# Swapping side chains on a minibinder for a DUF2141 protein

The target was a DUF2141 domain-containing protein from Glaciecola punicea.

Target sequence: MKLLNTLLTVTLLSTALCVSAKTSQLNVTFKHIEKNEGNLMVALYNSKANYKGEGSPVQYASVPASAQKVSYTFKDLEKGTYAIKLFHDVNNNGKMDTNMFGIPQEGYGFSNNVGKFGEPDFIDAAFAVDGISAIEIIVR

Starting binder sequence: EEEEEEEEMLEELMEMFEEFLKQEKKMREAMKKGPNSFEARFAKLQYESMLREFRERLREFLEFLASQ

In silico complex, binder last:
Amino acid sequence: MKLLNTLLTVTLLSTALCVSAKTSQLNVTFKHIEKNEGNLMVALYNSKANYKGEGSPVQYASVPASAQKVSYTFKDLEKGTYAIKLFHDVNNNGKMDTNMFGIPQEGYGFSNNVGKFGEPDFIDAAFAVDGISAIEIIVR
Amino acid sequence: EEEEEEEEMLEELMEMFEEFLKQEKKMREAMKKGPNSFEARFAKLQYESMLREFRERLREFLEFLASQ
Repeated sequence: MKLLNTLLTVTLLSTALCVSAKTSQLNVTFKHIEKNEGNLMVALYNSKANYKGEGSPVQYASVPASAQKVSYTFKDLEKGTYAIKLFHDVNNNGKMDTNMFGIPQEGYGFSNNVGKFGEPDFIDAAFAVDGISAIEIIVR
Repeated sequence: EEEEEEEEMLEELMEMFEEFLKQEKKMREAMKKGPNSFEARFAKLQYESMLREFRERLREFLEFLASQ
């Protein structure tokens, strides 16, 4: 009797600990959206390696670009360091518009509003997520 | 002076060209994940933006040289 109750209690505690590992979330506000058409295509990275293309983003999002300012919440995140890359798919056709040379039809951006010339290093685009976190990103 | 300005402009152009070459390689690698992937589409947009900006700085430098 007592041994069975002890084993059941330990099992329940172990299960609870596993669930609590992904309790953080991130609210992102996208600003300066010049064209209120299509979707913002967003990738969330949790490491330098994934950010540089050695792996994949931990989550993707497609956010309607319905206003000059829109928001999205990434849920079920582990506490940690993250970075974001995004671009604006204005035509919403799921394909790159390769015929629009020299015309800024599709904007792009990074977390921390960095990106002088070329891709910023992960450390420059990086931000912490712990509990409920929030950032703003300027769409170009 | 003008000699210092010319050297600063050239240095900036050389740095931009180096970063542009890195971006070209990134675009080629991203295309391996598929031309419609997030990675490929993002890299293409960056490439086009960097090419446009480099061309503008190069034009400014050539105009500066012509004004000497």

Every structure and outcome here came from computed predictions of the interface, and none from a measurement of binding.

## Step 1: Phe38Pro, Phe42Arg and Glu48Asp

We began with three swaps in the binder's second helix, Phe38Pro, Phe42Arg and Glu48Asp, and together they were predicted to be severely damaging. Consider what the two rings had been doing. Phe38 had nestled among the target's Met41, Val42, Ala43, Tyr60, Lys85, Leu86 and Phe87. Phe42 had shared the last three and reached target Tyr108 and Phe110, while Glu48 had only grazed target Phe101.

Afterward, the binder could not be placed reliably. Proline disturbs helices and arginine brings charge to a largely nonpolar patch, so either could have been responsible. The starting sequence remained our working design.

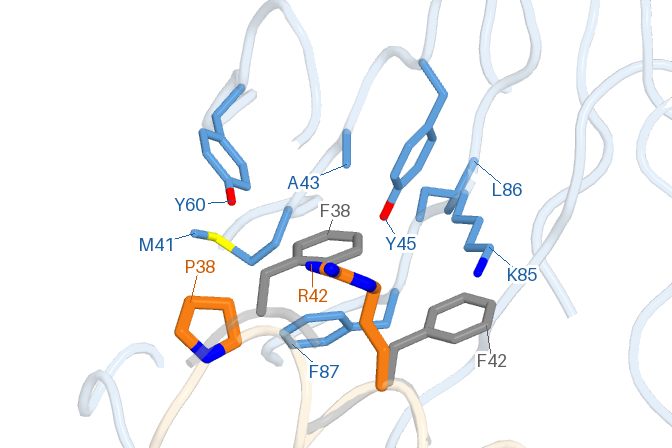
Phe38Pro and Phe42Arg, laid onto the earlier pose near target Met41, Tyr60 and Phe87, with old side chains gray, new ones orange and target residues blue. Only one of the repeated predictions is pictured each time, with dashes for its possible hydrogen bonds; the discussion ignores those that don't recur across predictions.

## Step 2: Met16Arg and Phe38Glu

Met16Arg in the first helix came with Phe38Glu in the second, a pair expected to hurt badly. Met16 had rested against target Phe117, and Phe38 had covered the target's strands. With both now charged, no dependable binding arrangement emerged. The cost of burying a carboxylate in place of a ring was a plausible cause, though the two swaps were not separated. Neither was kept.

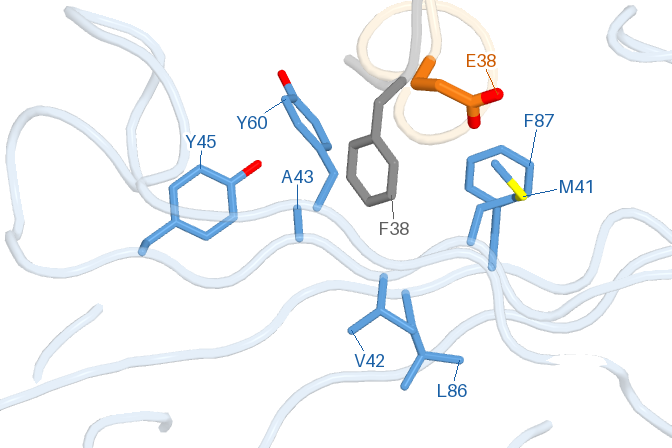
Phe38Glu, laid onto the earlier pose beside target Met41, Val42, Ala43, Tyr60 and Phe87.

## Step 3: Glu39Gln

A single swap in the second helix, Glu39Gln, was predicted to be deleterious. The glutamate had made a hydrogen bond to target Tyr60, and with glutamine the binder's position became uncertain. Glutamine has nearly the same size and can also form hydrogen bonds, so that contact alone did not explain the result. The working design kept Glu39.

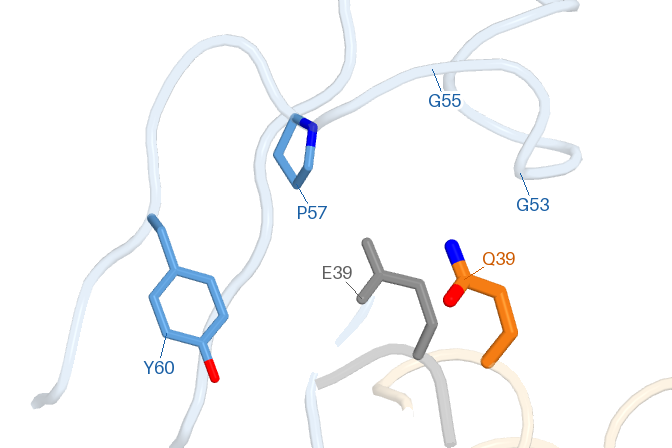
Glu39Gln near target Gly53, Gly55, Pro57 and Tyr60.

## Step 4: Phe54Met

Farther along that helix, Phe54Met was predicted to be neutral. The phenylalanine had only brushed Phe117, on a target loop, and the more flexible methionine settled against it. Notice that a closer contact did not amount to a better design. Phe54 stayed.

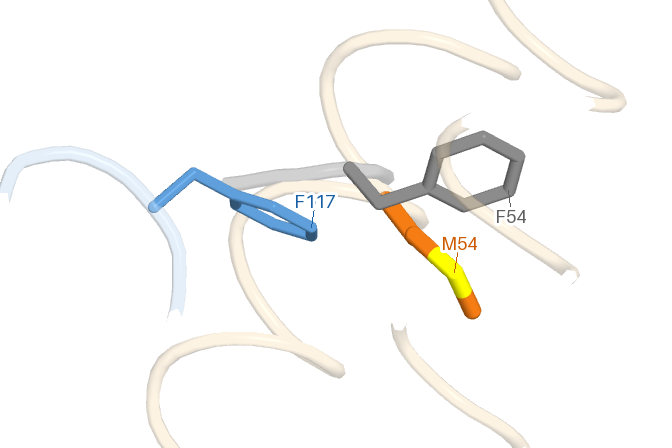
Phe54Met beside target Phe117.

## Step 5: Glu48Tyr

Next came Glu48Tyr, also in the second helix, and it was expected to help. Where the glutamate had scarcely reached target Phe101, the tyrosine lay against target Pro104. Aromatic rings pair well with the ring of proline, so the gain probably came from this new hold on a target loop. Tyr48 entered the working design.

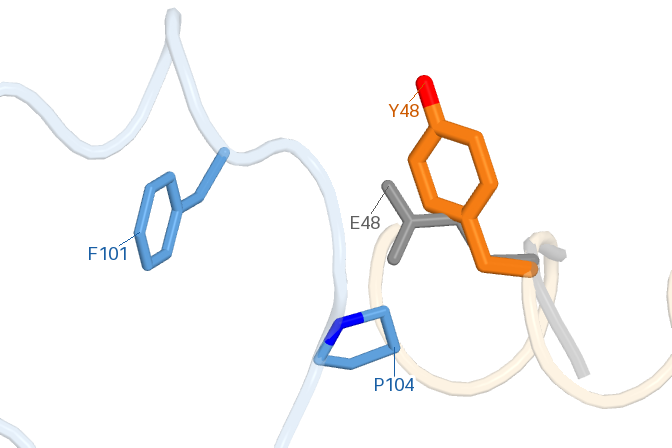
Glu48Tyr with target Phe101 and Pro104.

## Step 6: Glu39Arg, Arg41Lys and Phe42Val

The second-helix swaps Glu39Arg, Arg41Lys and Phe42Val were predicted to be strongly deleterious as a group. Glu39 had bonded to target Tyr60. Arg41 had leaned on target Phe87 while forming a salt bridge with target Asp89, and Phe42 had spanned the strands carrying target Phe87 and Phe110.

The variant gave no trustworthy placement. Valine may have been too small to replace the ring, but the charge reversal or the shorter lysine could also have mattered. All three were dropped.

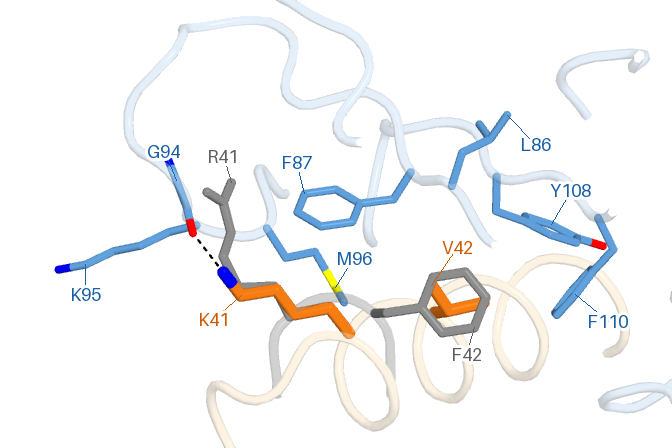
Phe42Val and Arg41Lys near target Phe87, Met96, Tyr108 and Phe110.

## Step 7: Met16Asn

Back in the first helix, Met16Asn was predicted to be damaging. Methionine had lain against target Phe117, which the shorter, polar asparagine hardly reached. Elsewhere, binder Gln46 lost its hydrogen bond to the backbone of target Gly118 and its contact with target Glu119. This suggested that a long nonpolar side chain at position 16 helped seat that whole loop. We retained Met16.

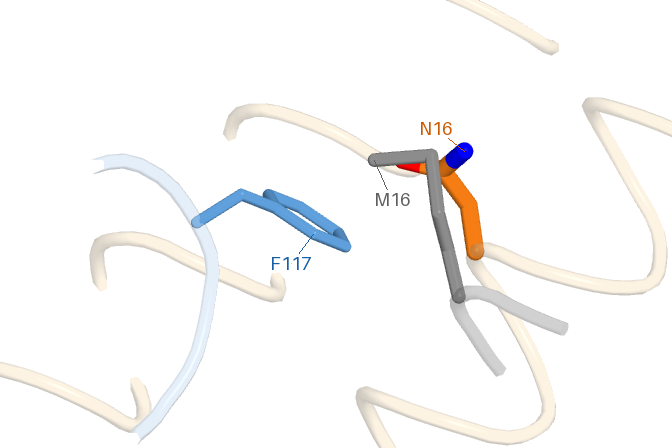
Met16Asn next to target Phe117.

## Step 8: Leu45Val

Leu45Val, in the second helix, was predicted to be tolerated, with no clear gain. Leucine had touched the target's Phe87, Pro104, Glu106 and Tyr108. Valine kept the last two and exchanged the others for target Met96, apparently an even trade between nonpolar contacts. The working design kept its leucine.

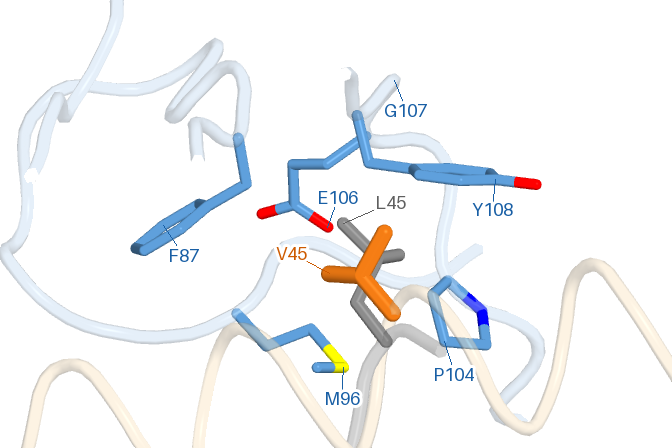
Leu45Val among target Phe87, Met96, Pro104, Glu106 and Tyr108.

## Step 9: Glu39Asp, Ser49Ala and Glu53Gln

Three second-helix swaps, Glu39Asp, Ser49Ala and Glu53Gln, were expected to make little difference overall. Asp39 gave up the hydrogen bond to target Tyr60 and only skimmed target Tyr45 and Gly53. Ala49 still touched target Tyr108 but had no hydroxyl to bond with it, and Gln53 stayed against target Phe117.

Neighboring contacts shifted too: binder Arg41 gained target Met96, Phe42 lost target Tyr108, and Gln46 exchanged target Gly118 and Glu119 for Phe110. Either the lost hydrogen bonds were worth little or the gains offset them. Nothing was carried forward.

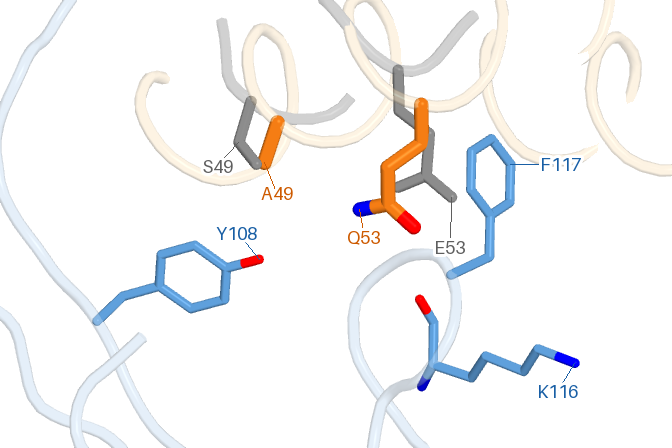
Glu53Gln and Ser49Ala with target Tyr108, Lys116 and Phe117.

## Step 10: Phe20Leu

For Phe20Leu in the first helix, the prediction was neutral. Both side chains made only glancing contact with target Phe117, so the ring seemed to offer the interface nothing that leucine could not. The working design was left as it stood.

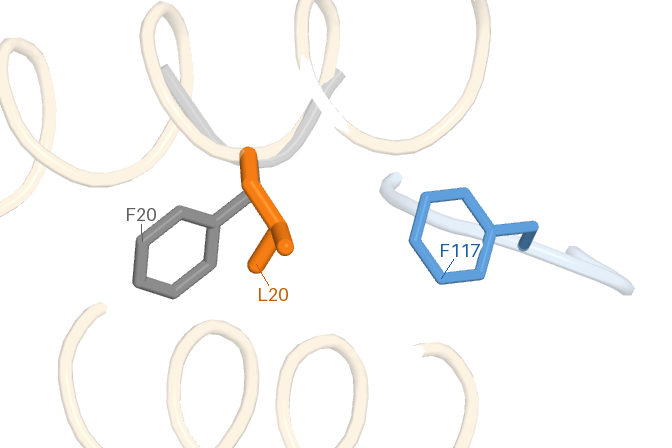
Phe20Leu near target Phe117.

## Step 11: Phe17Tyr and Glu19Leu

In the same helix, Phe17Tyr with Glu19Leu was expected neither to help nor to hurt. Position 17 had no lasting contact with the target in either form, and position 19 rested on target Phe117 in both. Remember that glutamate has a short hydrocarbon stem, which may have served about as well as leucine here. Neither swap was adopted.

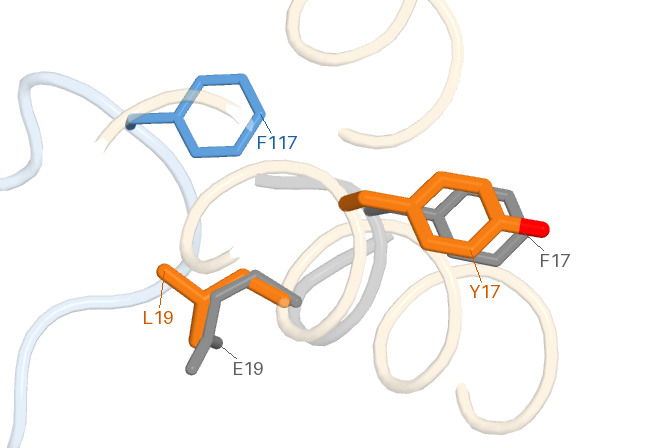
Glu19Leu and Phe17Tyr, shown with target Phe117.

## Step 12: Leu45Arg

Returning to the second helix, we saw Leu45Arg, which was expected to hurt. Arginine formed a salt bridge with target Glu106 and touched target Phe87 and Met96, but it lacked leucine's contacts with target Pro104 and Tyr108. The salt bridge probably could not repay the cost of drawing a long, charged side chain out of water and in among nonpolar neighbors. The swap was discarded.

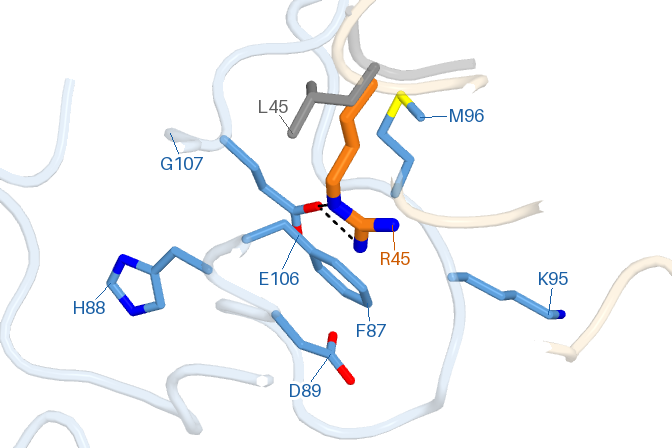
Leu45Arg near target Phe87, Asp89, Met96 and Glu106.

## Step 13: Glu39Asp, Gln46Leu and Arg55Ile

Together, the second-helix swaps Glu39Asp, Gln46Leu and Arg55Ile were predicted to be advantageous. Gln46 had touched target Tyr108 and Glu119 and bonded to the backbone of target Gly118. Leucine lost that bond but fitted against all three residues and target Phe110 as well, while binder Phe42 let go of target Tyr108. Asp39 again surrendered the bond to target Tyr60, and position 55 made no stable contact before or after.

A nonpolar side chain beside two aromatic rings was an attractive explanation, but Leu46 was not tested alone. All three swaps joined the working design.

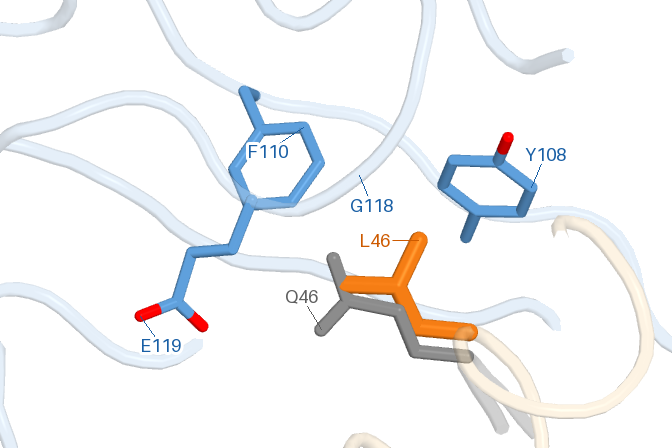
Gln46Leu among target Tyr108, Phe110, Gly118 and Glu119.

## Step 14: Glu11Gln and Ala43Asp

With Glu11Gln in the first helix and Ala43Asp in the second, the predicted effect was beneficial. Position 11 made no persistent contact either way. Nor had Ala43, and its replacement put a negative charge close to target Glu119, which is ordinarily unfavorable. Binder Lys26 likewise came near the positive charge of target Lys85.

Binder Asp39 did gain a hydrogen bond to target Tyr45, but these mixed contacts did not readily explain the improvement. Both swaps were carried forward.

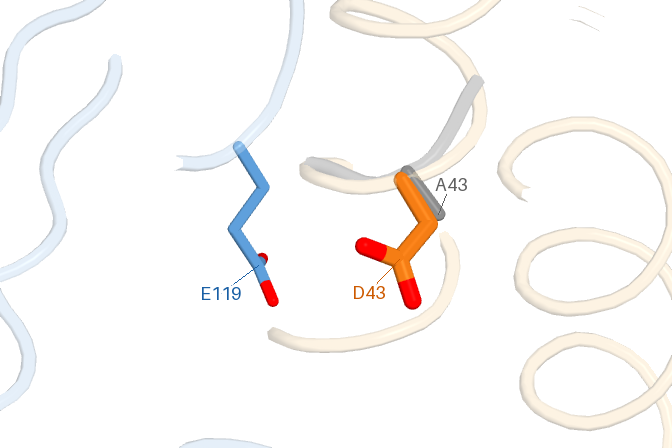
Ala43Asp beside target Glu119.

## Step 15: Glu53Gln

On its own, Glu53Gln was predicted to be neutral. Acid and amide both lay against target Phe117, which suggested that this second-helix contact did not depend on charge. Glu53 remained in place.

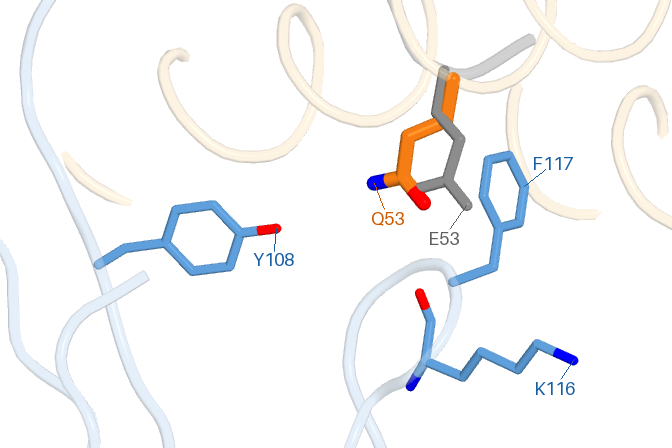
Glu53Gln near target Tyr108, Lys116 and Phe117.

## Step 16: Leu45Val

Leu45Val came up again, now on the updated working design, and was predicted to be advantageous. In this setting leucine had touched only target Glu106 and Tyr108. Valine kept both and added target Phe87 and Met96. Binder Tyr48 also gained target Met96, although Ser49 lost its hydrogen bond to target Tyr108.

Why had the same swap been neutral in step 8? There, valine had traded contacts, whereas here it added to them, so its value apparently depended on the surrounding sequence. Val45 was kept.

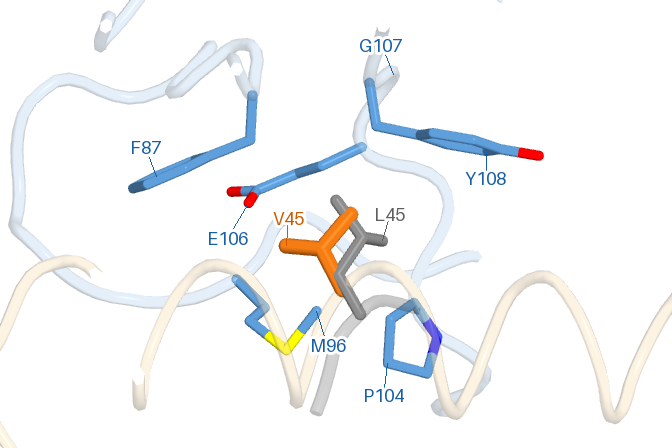
Leu45Val with target Phe87, Met96, Glu106 and Tyr108.

## Step 17: Glu53Gln

With Val45 in place, Glu53Gln was repeated and was expected to leave things much as they were. Either side chain still rested on target Phe117, another sign that the charge mattered little. The working design did not change.

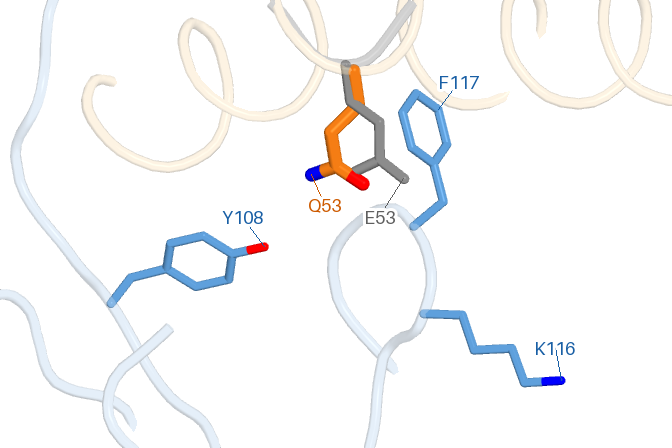
Glu53Gln alongside target Tyr108, Lys116 and Phe117.

## Step 18: Asp39Asn

Near the start of the second helix, Asp39Asn was predicted to be tolerated. Asparagine preserved the hydrogen bond to target Tyr45 and added one to the backbone of target Gly55. Binder Lys26 also met target Lys52 and bonded to its backbone. These additions brought no clear advantage, perhaps because such bonds largely replace bonds to water. We stayed with Asp39.

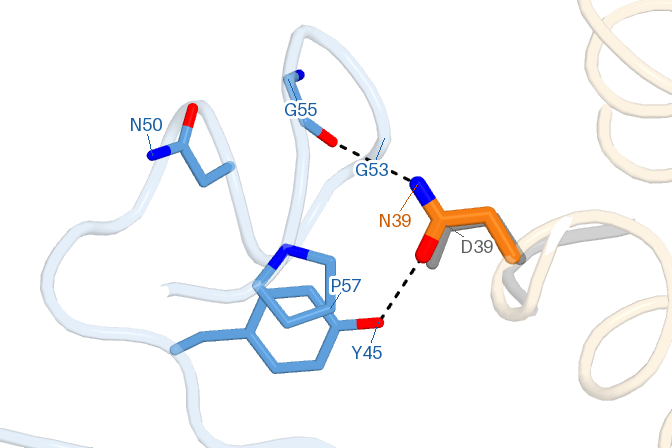
Asp39Asn near target Tyr45, Asn50, Gly53 and Gly55.

## Step 19: Phe38Tyr and Leu46Phe

Phe38Tyr and Leu46Phe, both in the second helix, were jointly predicted to be deleterious. Tyr38 formed hydrogen bonds to the backbone of target Met41 and Lys85, but lost the close fit that phenylalanine had made with target Tyr60 and Lys85. Phe46 retained leucine's partners, target Tyr108, Gly118 and Glu119, and added target Phe110.

The hydroxyl may have displaced the ring at position 38, or the larger residue at 46 may have crowded its site. The two effects could not be told apart, and neither swap was kept.

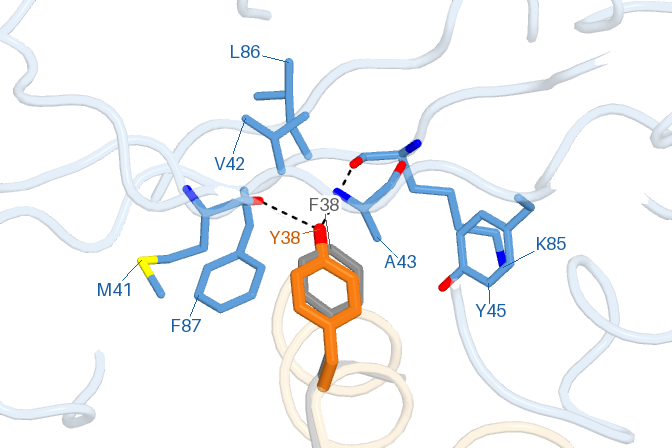
Phe38Tyr among target Met41, Val42, Ala43, Lys85 and Phe87.

## What this target wanted from a binder

The best design overall was the working design from step 16, carrying Glu11Gln, Glu39Asp, Ala43Asp, Leu45Val, Gln46Leu, Glu48Tyr and Arg55Ile. It was predicted to be far better than the start, and its interface was modelled with confidence.

Final binder sequence: EEEEEEEEMLQELMEMFEEFLKQEKKMREAMKKGPNSFDARFDKVLYYSMLREFIERLREFLEFLASQ

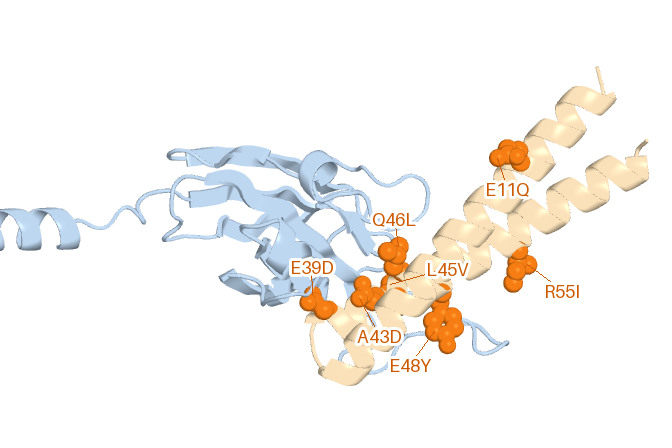
The whole final complex, with the target pale blue, the binder pale orange and side chains that differ from the start as orange spheres.

So what should we take away? The predictions favored a mostly nonpolar face on the binder's second helix. Phe38 and Phe42 covered the strands around target Phe87, with Arg41 alongside pairing with target Asp89. Every variant that altered these three fared worse, although each contained several swaps. Farther along, the favored residues were a compact valine at 45, a leucine at 46 that arrived as part of a group, and a tyrosine at 48 against target Met96 and Pro104.

Target Phe117 offered a second hold, surrounded by binder Met16, Glu19, Met50 and Glu53. There the predictions preferred long, nonpolar methionine at 16, while positions 19, 20, 53 and 54 tolerated the swaps tried. At binder position 39, aspartate and asparagine both bonded to target Tyr45 and served about equally, though glutamine had fared poorly in the starting design.

The predictions argued against proline or charge in place of the two central phenylalanines, a short polar residue at 16, arginine at 45, and enlarging 38 and 46 together. On the whole they favored well-fitted nonpolar contact, and an extra hydrogen bond or salt bridge was no guarantee of a gain.